# A minibinder on the histidine- and proline-rich face of a copper chaperone

## The surface the binder covers

The target is the copper chaperone PCu(A)C from Acetobacter, a member of a family of bacterial copper-handling proteins. The surface at issue combines an exposed strand, several loops rich in histidine and proline, and a few greasy side chains between them. The binder is a 76-residue minibinder that lays a strand along the target's strand and a helix across the neighbouring prolines.

Target sequence: MTVRPALSLMTSLFLGSVGVGSAYAANQDVGHSMPGQSNVQQDMVISDVIMESSDETPNIYSLYFTLKNNGDEPHLLTSVTSPSCPTLIGHHSDQESTPGTINLFTHLPLPAHTTLVFPHGGYHLLCMNSDQPIQVGQDVSVKFSFMGGATKDVTVKIRKS

Starting binder sequence: MEIKEAKLIIYLYDEDGELIERMDLIAKFNKKKNLKEAREVVKAMVRFWKKYGIKAVIYVFADEDGKLLFPYGEED

Modelled complex:
């Protein structure tokens, strides 16, 4: 018992470091972890993050981004949050989606070896902060959370569209 | 036809058949895929959404001009 944590019986071949190297997936179990959980940090790249304000809709900010999965397994995005966005909802530029409709970024599968771009004119996020306007040039922290608990934080400056 | 990048339009419906949301995005693949292979990627996403209660998903790929790529051919 003192010998091997999680001593799955066959790891007894571990010699200082049996041909296995250490730490198998090194986390829960059996797979010892939920699919994709241990690899989010190495697999997922969040890029081209843009956050914009408009004179026509003050206190509403559009958030666009690209999600790239470079890994061999799918990942699940389970939320996107920001302290600067008490309300952060999914929105399609030319659709009558309303606040309170489903936010598809709470259940977004990210297939292996695939990049999903959420551009101007398509599906994206709206940040609404009626209590305190976010100034152009201000840094906003955005947290992308994945199934299994992994997160990736990005910082984006508000710009004028 | 092979694609490396395409506009992907996804329509999601609830258990009552009502449209929940339309999601327009751009999908990019590490290697070019024929349309069948690209559909398999989206099917994996659809199976996941059905596990979470979304009743039906309709999806189409479109070229850069917005012209739809149909299952039976590449003309609209």
């Amino acid at each position: 018992m003192t010998v091997r944590p999680a001593l799955s019986l066959m790891t007894s071949l571990f010699l200082g470091s049996v041909g296995v190297g250490s730490a198998y997936a090194a986390n829960q179990d059996v797979g010892h972890s939920m699919p994709g959980q241990s690899n989010v940090q190495q697999d997922m790249v969040i890029s081209d993050v843009i956050m914009e304000s408009s004179d026509e809709t003050p206190n509403i900010y559009s958030l666009y981004f690209t999600l790239k999965n470079n890994g061999d397994e799918p990942h699940l995005l389970t939320s996107v949050t920001s302290p600067s966005c008490p309300t952060l909802i999914g929105h399609h530029s030319d659709q009558e989606s309303t606040p309170g409709t489903i936010n598809l970024f709470t259940h977004l599968p990210l297939p292996a070896h695939t990049t999903l771009v959420f551009p101007h004119g398509g599906y994206h996020l709206l940040c609404m902060n009626s209590d305190q306007p976010i100034q152009v040039g201000q840094d906003v922290s955005v947290k992308f959370s994945f199934m299994g608990g992994a997160t990736k934080d990005v910082t984006v400056k508000i710009r004028k569209s | 036809m092979e694609i490396k990048e395409a506009k992907l339009i996804i329509y999601l419906y609830d258990e009552d058949g009502e449209l929940i949301e339309r999601m327009d995005l751009i999908a990019k693949f590490n290697k070019k895929k024929n349309l069948k292979e690209a559909r398999e990627v989206v099917k994996a996403m659809v199976r996941f959404w059905k596990k979470y209660g979304i009743k039906a998903v309709i999806y189409v790929f479109a070229d850069e001009d917005g012209k739809l790529l149909f299952p039976y051919g590449e003309e609209d």

In the starting model, binder residues I26, K28 and N30 pair through their backbones with target residues V117, T115 and H113. Binder L25 packs on target L116 and F118, while binder D24 hydrogen-bonds to target H92. From the binder's helix 1, V41, M45, F48 and W49 cover target P109, P111 and H107.

Nobody has measured binding here: structures and outcomes alike are computed by a structure prediction model. Each trial is compared with the parent sequence, meaning the best design so far.

## The loop before strand 2 and the end of helix 1

**Trial 1.** If R22P, Y52F and D76N are made together, the binder is predicted to bind the target better. R22, in the loop before strand 2, packs on target H92; P22 packs on Q95 instead. Y52, just after helix 1, touches target H107, and F52 touches both H107 and L76. Residue 76, at the chain's end, has no steady contact either way. The pose shifts, and binder E21 gains a side-chain hydrogen bond to the backbone of H92 while leaving L104. A ring without a hydroxyl plausibly suits greasy L76, but the trial cannot divide the credit. All three swaps are carried forward.

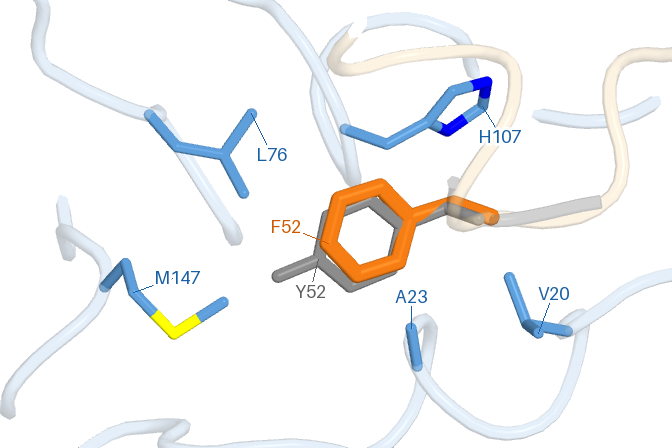
Close-up of Y52F near target L76 and H107, with the old side chain in gray, the new one in orange and the target's residues in blue. These views use one predicted model apiece and draw its polar contacts as dashes; the text counts only contacts that most of the models share.

**Trial 2.** A change is made to the binder: F48L. The predicted outcome for binding is a steep decline. F48 sits on helix 1 and packs on target P74 and P109. L48 keeps P109 but loses P74, and the pose shifts. Leucine is smaller and has no aromatic ring, so it probably covers the prolines less fully. The parent sequence keeps F48.

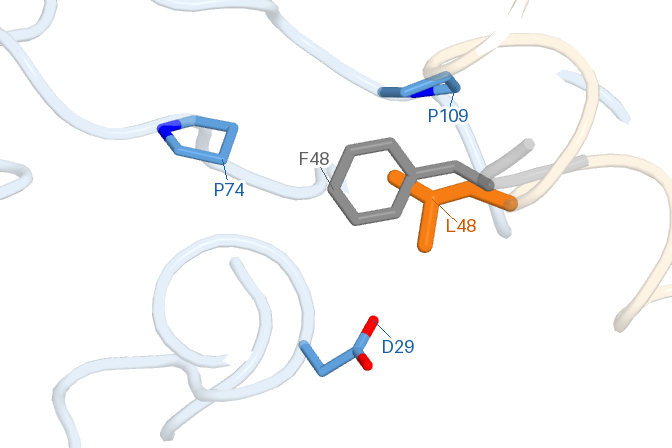
Close-up of F48L, with target P74 and P109.

## Strand 2, the middle of helix 1 and strand 1

**Trial 3.** F29L, K55V and Y72Q binding outlook: likely strongly negative. F29, on strand 2, packs on target T114 in the parent sequence, whereas K55 on strand 3 and Y72 in a late loop have no steady target contact. The model finds no reliable placement for the variant, so there are no new contacts to read. Losing the aromatic ring at position 29 may matter, but the three swaps come together and none can be blamed alone. The parent sequence is unchanged.

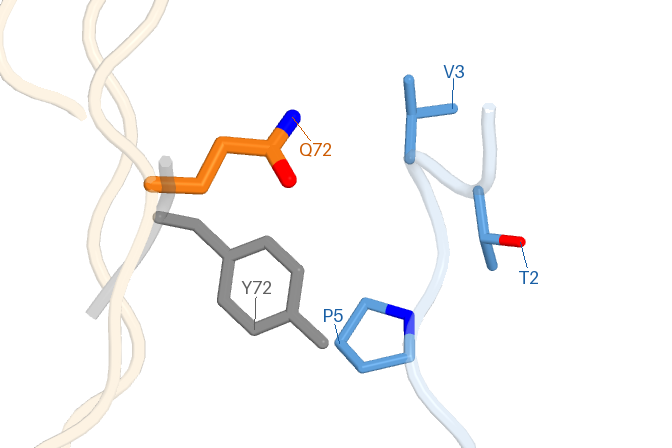
Close-up of Y72Q, with target T2, V3 and P5, the variant laid onto the earlier pose.

**Trial 4.** M45V yields a binder that, compared with the parent sequence, is predicted to grip the target far less firmly. M45 lies on the face of helix 1 that meets the target, packing on P109 and P111. With valine there, the predicted complex is too uncertain to interpret. Valine is shorter than methionine, so it probably reaches the two prolines less well. M45 stays.

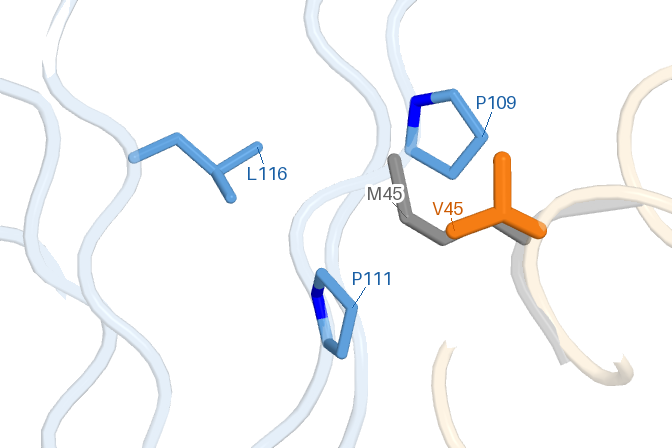
Close-up of M45V, with target P109, P111 and L116, the variant laid onto the earlier pose.

**Trial 5.** The E21L, M45L and K51L variant was built from the parent sequence. Toward the target, it is predicted to be much the weaker binder. E21, in the loop before strand 2, packs on target H91 and Q95 and hydrogen-bonds to S97 and to the backbone of H92. M45 again covers P109 and P111, and K51 on helix 1 has no steady contact. The variant's pose is not dependable. Leucine at position 21 cannot replace the lost side-chain hydrogen bonds, yet the trial does not separate that loss from the other two swaps. None is kept.

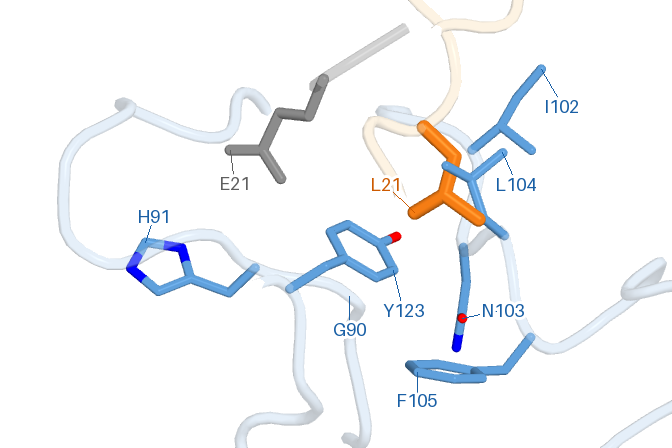
Close-up of E21L, with target H91, L104 and Y123 among the residues drawn, the variant laid onto the earlier pose.

**Trial 6.** If Y13F is made, the binder is predicted to bind the target much worse. Y13 is on strand 1 and has no steady contact with the target. The swap removes only a hydroxyl group, but the model no longer places the binder with confidence. The contacts do not explain so large an effect. Y13 remains in the parent sequence.

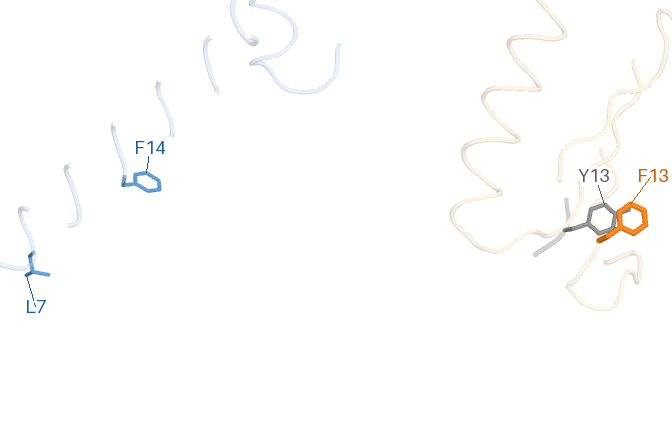
Close-up of Y13F, with target L7 and F14.

## The loop before strand 2, and W49 with its neighbours

**Trial 7.** A change is made to the binder: E21V. The predicted outcome for binding is a sharp decline. This trial tests position 21 alone. In the parent sequence, E21 packs on target H91 and Q95 and hydrogen-bonds to S97 and to the backbone of H92. No trustworthy pose emerges with valine. Its side chain is uncharged and cannot hydrogen-bond, which probably leaves this polar loop region poorly matched. E21 stays.

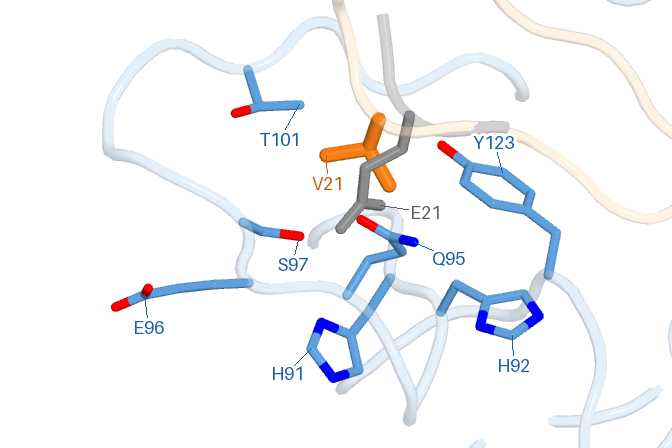
Close-up of E21V, with target H92, Q95 and S97 among the residues drawn, the variant laid onto the earlier pose.

**Trial 8.** F52Q binding outlook: likely strongly negative. F52, itself a product of the first trial, packs on target L76 and H107. Q52 has no steady target contact, and the pose shifts. Two side-chain hydrogen bonds also vanish: E21 to the backbone of H92, and W49 to the backbone of H107. A polar amide is probably a poor substitute for an aromatic ring beside L76. F52 is retained.

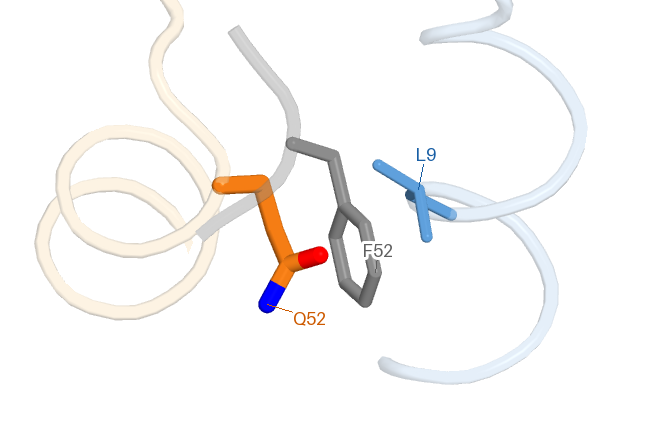
Close-up of F52Q, with target L9, the old binder laid onto the new pose.

**Trial 9.** I20H, W49D and K55I together yield a binder that, compared with the parent sequence, is predicted to grip the target far less firmly. I20, in the loop before strand 2, moves from packing on target I102 and L104 to packing, as histidine, on P99. On helix 1, W49 packs on H107 and P109 and hydrogen-bonds to the backbone of H107; D49 only grazes those two residues. Position 55 has no steady contact before or after. New contacts arise elsewhere as the pose shifts, including a hydrogen bond from N30 to target N70, but E21 loses its bond to the backbone of H92. Aspartate is small and charged, so it probably covers P109 poorly, though the swaps' effects cannot be separated. None is carried forward.

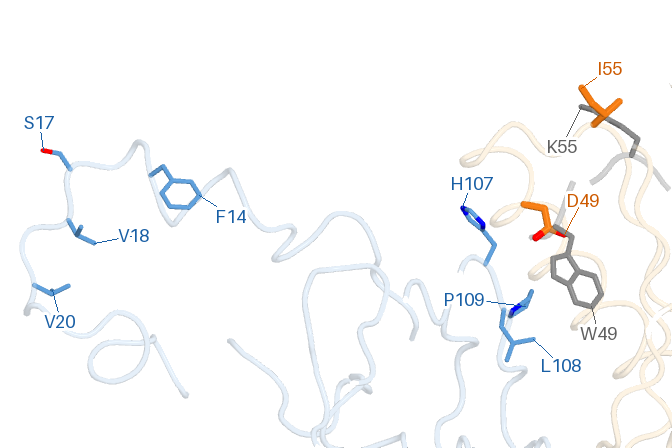
Close-up of W49D and K55I, with target H107, L108 and P109 among the residues drawn.

## Helix 1 beside P74, and the outer part of strand 2

**Trial 10.** The A44E variant was built from the parent sequence. Toward the target, it is predicted to be the stronger binder. A44, on helix 1, has no steady target contact, and E44 makes only a light one with P74. Elsewhere, binder D24 gains packing on target G122. The longer side chain can reach P74 where alanine does not, but so slight a contact hardly accounts for the gain. A44E joins the parent sequence.

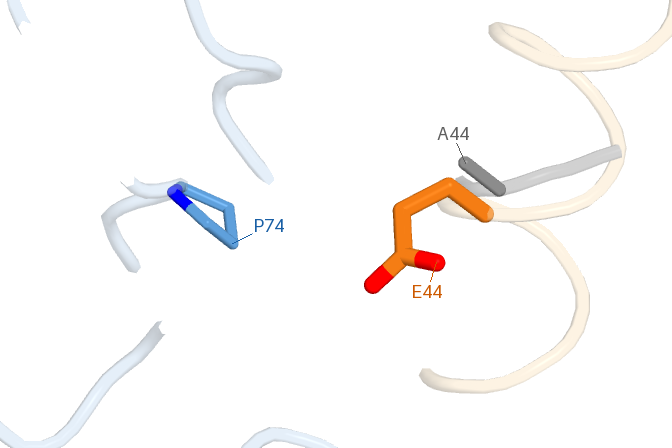
Close-up of A44E, with target P74.

**Trial 11.** If F29Q is made, the binder is predicted to bind the target far worse. F29 on strand 2 packs on target T114; Q29 only skims H113 and T114. The pose shifts, and D24 loses its backbone pairing with Y123, its side-chain hydrogen bond to the backbone of Y123 and its packing on G122. E21 gains a hydrogen bond to T98. Glutamine lacks the greasy aromatic ring, a likely reason for the weaker packing. F29 stays.

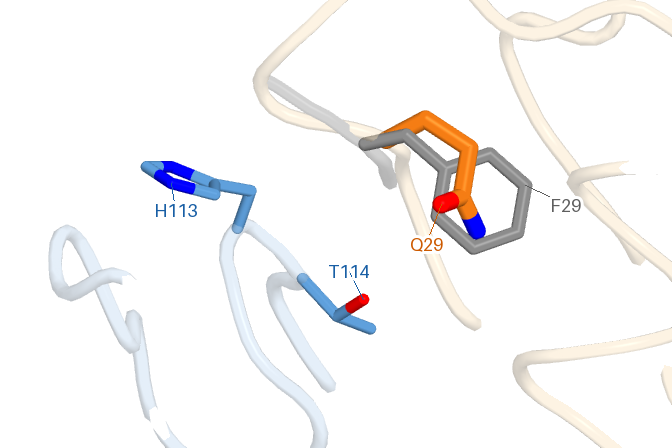
Close-up of F29Q, with target H113 and T114, the old binder laid onto the new pose.

## From the loop at E21 along strand 2, and back to W49

**Trial 12.** A change is made to the binder: E21L. The predicted outcome for binding is a decline. In the current parent sequence, E21 hydrogen-bonds to target S97 and packs on Y123; L21 packs on Q95 instead. The pose shifts, costing I20 its contact with I102, D24 its backbone pairing with Y123 and F29 its contact with T114. New contacts from L12 to I102 and from N30 to K68 and the backbone of N69 do not make up for this in the prediction. Leucine cannot supply a side-chain hydrogen bond, a plausible cause. E21 remains.

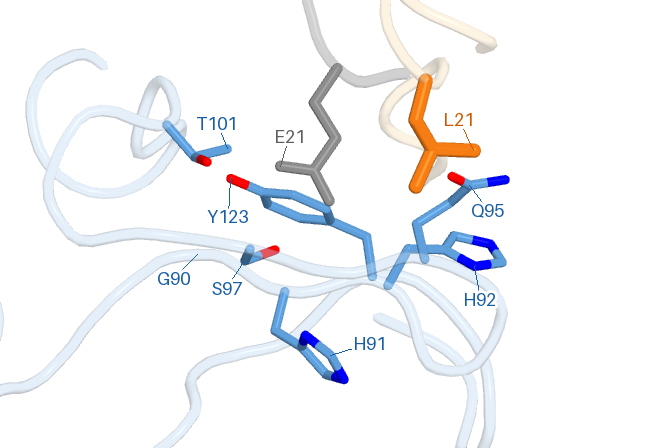
Close-up of E21L, with target Q95, S97 and Y123 among the residues drawn.

**Trial 13.** L25G binding outlook: likely strongly negative. L25, on strand 2, packs on target L116 and F118. G25 has only faint contact with V117 and F118. The pose shifts, and D24 loses its backbone pairing with Y123 and its packing on G122, while N30 picks up contacts with K68, N69 and T114. Glycine has no side chain to cover the greasy pair, which probably explains much of the loss. L25 is kept.

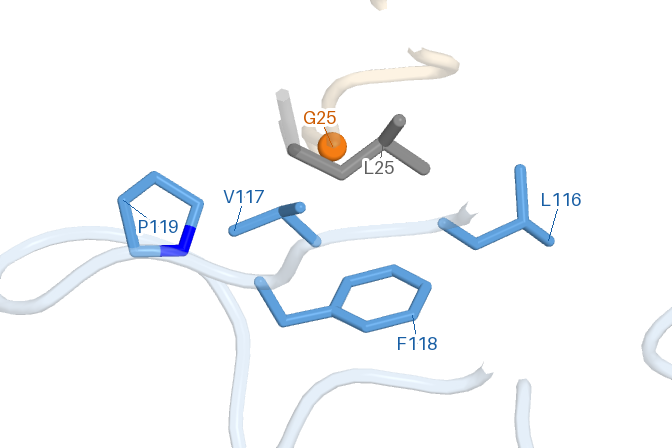
Close-up of L25G, with target L116, V117 and F118 among the residues drawn.

**Trial 14.** W49T yields a binder that, compared with the parent sequence, is predicted to grip the target far less firmly. W49 packs on target P109 and hydrogen-bonds to the backbone of H107. T49 still packs on P109 but loses that bond. As the pose shifts, N30 exchanges its side-chain bond to H113 for bonds to T115 and the backbone of N69, and F29 leaves T114. Threonine is much smaller and not aromatic, so it probably fills the space less well. W49 stays.

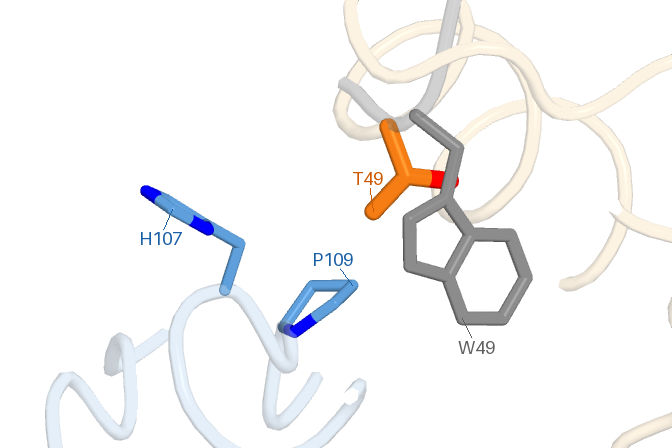
Close-up of W49T, with target H107 and P109, the old binder laid onto the new pose.

**Trial 15.** The E21L, I26V and F29L variant was built from the parent sequence. Toward the target, it is predicted to be by far the weaker binder. The parent residues are E21, bonded to target S97; I26, paired through its backbone with V117 and packed on V117 and P119; and F29, packed on T114. The model gives no firm pose for the variant. E21L alone already lowers predicted binding, but the shares of I26V and F29L remain unknown. All three are dropped.

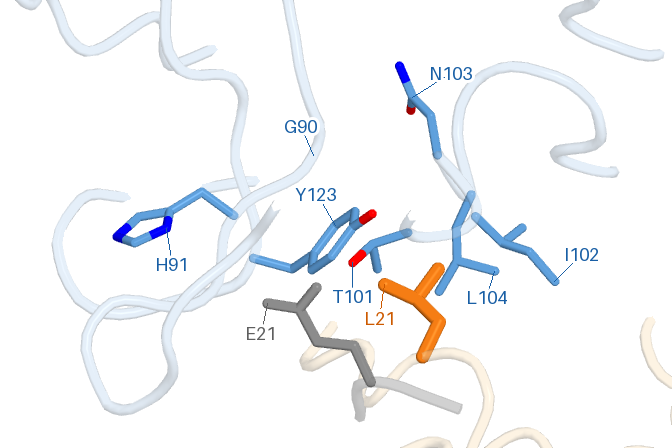
Close-up of E21L, with target L104 and Y123 among the residues drawn, the variant laid onto the earlier pose.

## K28, D24 and E21

**Trial 16.** If K28R is made, the binder is predicted to bind the target about equally well. K28, on strand 2, pairs through its backbone with target T115 and packs on V117. R28 keeps the pairing and loses the packing. Both side chains are long and positively charged, which may be why little changes. With no gain predicted, K28 stays in the parent sequence.

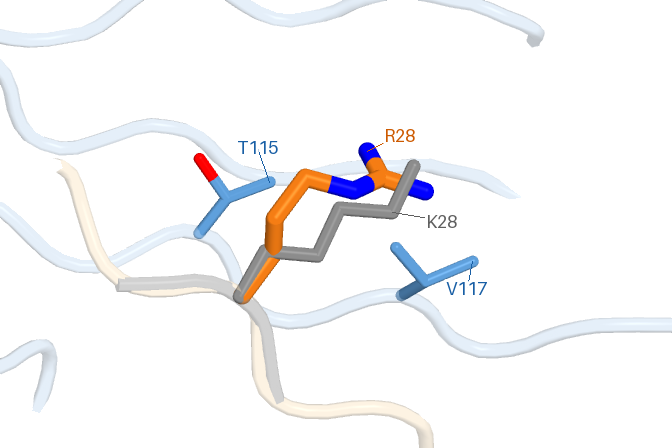
Close-up of K28R, with target T115 and V117.

**Trial 17.** A change is made to the binder: D24A. The predicted outcome for binding is a severe decline. D24, at the start of strand 2, hydrogen-bonds through its side chain to target H92 and to the backbone of Y123, pairs with Y123 through its own backbone, and packs on H92 and G122. The variant's placement is too unsure to compare. Alanine cannot make the side-chain bonds, probably a serious loss. D24 is retained.

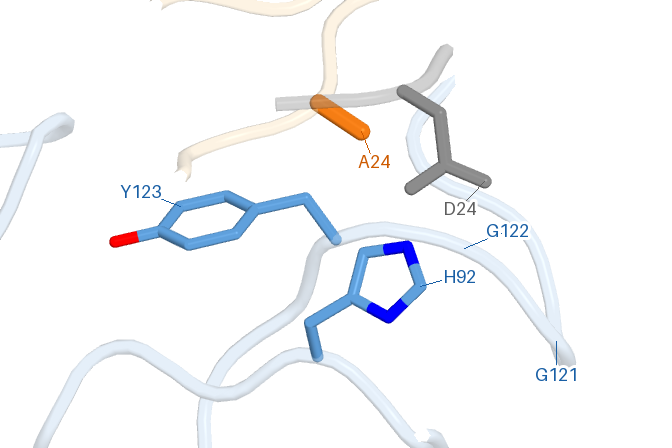
Close-up of D24A, with target H92, G122 and Y123 among the residues drawn.

**Trial 18.** E21S binding outlook: likely negative. E21 bonds to target S97 and packs on Y123, whereas S21 bonds to and packs on Q95. Elsewhere, K31 gains packing on H113 as N30 loses its hydrogen bond there. Serine is polar but short and uncharged, so it probably cannot stand in fully for glutamate. The parent sequence keeps E21.

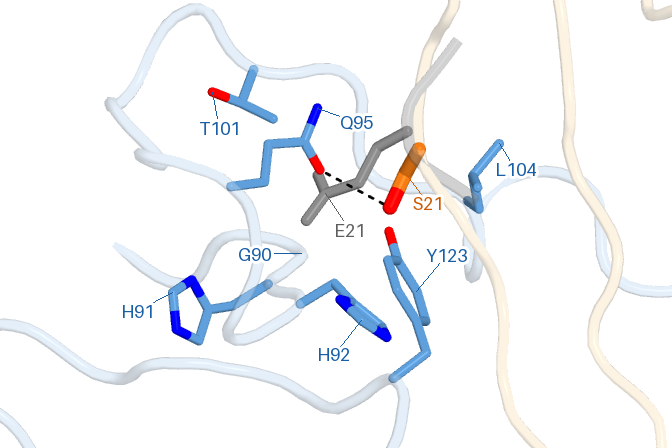
Close-up of E21S, with target Q95, L104 and Y123 among the residues drawn.

## The final sequence

The best design overall is the one from trial 10. It carries R22P, Y52F, D76N and A44E, and is predicted to bind far better than the starting sequence.

Final binder sequence: MEIKEAKLIIYLYDEDGELIEPMDLIAKFNKKKNLKEAREVVKEMVRFWKKFGIKAVIYVFADEDGKLLFPYGEEN

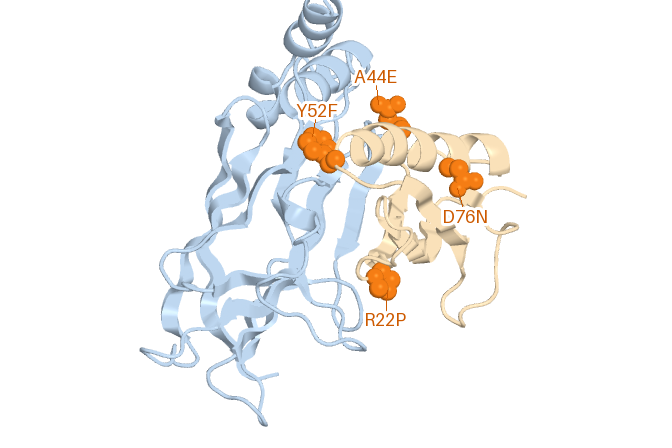
The whole final complex, with the target in pale blue, the binder in pale orange and the side chains that differ from the start as orange spheres.

## What this target wants from a binder

The predictions favor a strand that pairs with target residues 113 to 117, flanked by well-matched side chains. Next to H92 and Y123, position 24 calls for an acidic residue, and alanine is strongly disfavored. Position 21 favors glutamate: valine, leucine and serine all do worse alone. Position 25 needs a greasy side chain over L116 and F118, not glycine. Position 29 favors phenylalanine over glutamine; leucine was tried only alongside other swaps, so its own effect is unsettled. Position 28 tolerates lysine or arginine.

On the helix side, the histidine and prolines favor large side chains: phenylalanine at 48, methionine at 45 and tryptophan at 49. Leucine at 48, valine at 45 and threonine at 49 all look much too small. Position 52 wants an aromatic ring, not glutamine; phenylalanine's edge over tyrosine is likely but not isolated, and the same doubt covers P22 and N76. Glutamate at 44 is favored, for reasons the contacts leave largely open. Y13 is best left alone: even without touching the target, it tolerates no loss of its hydroxyl in the prediction.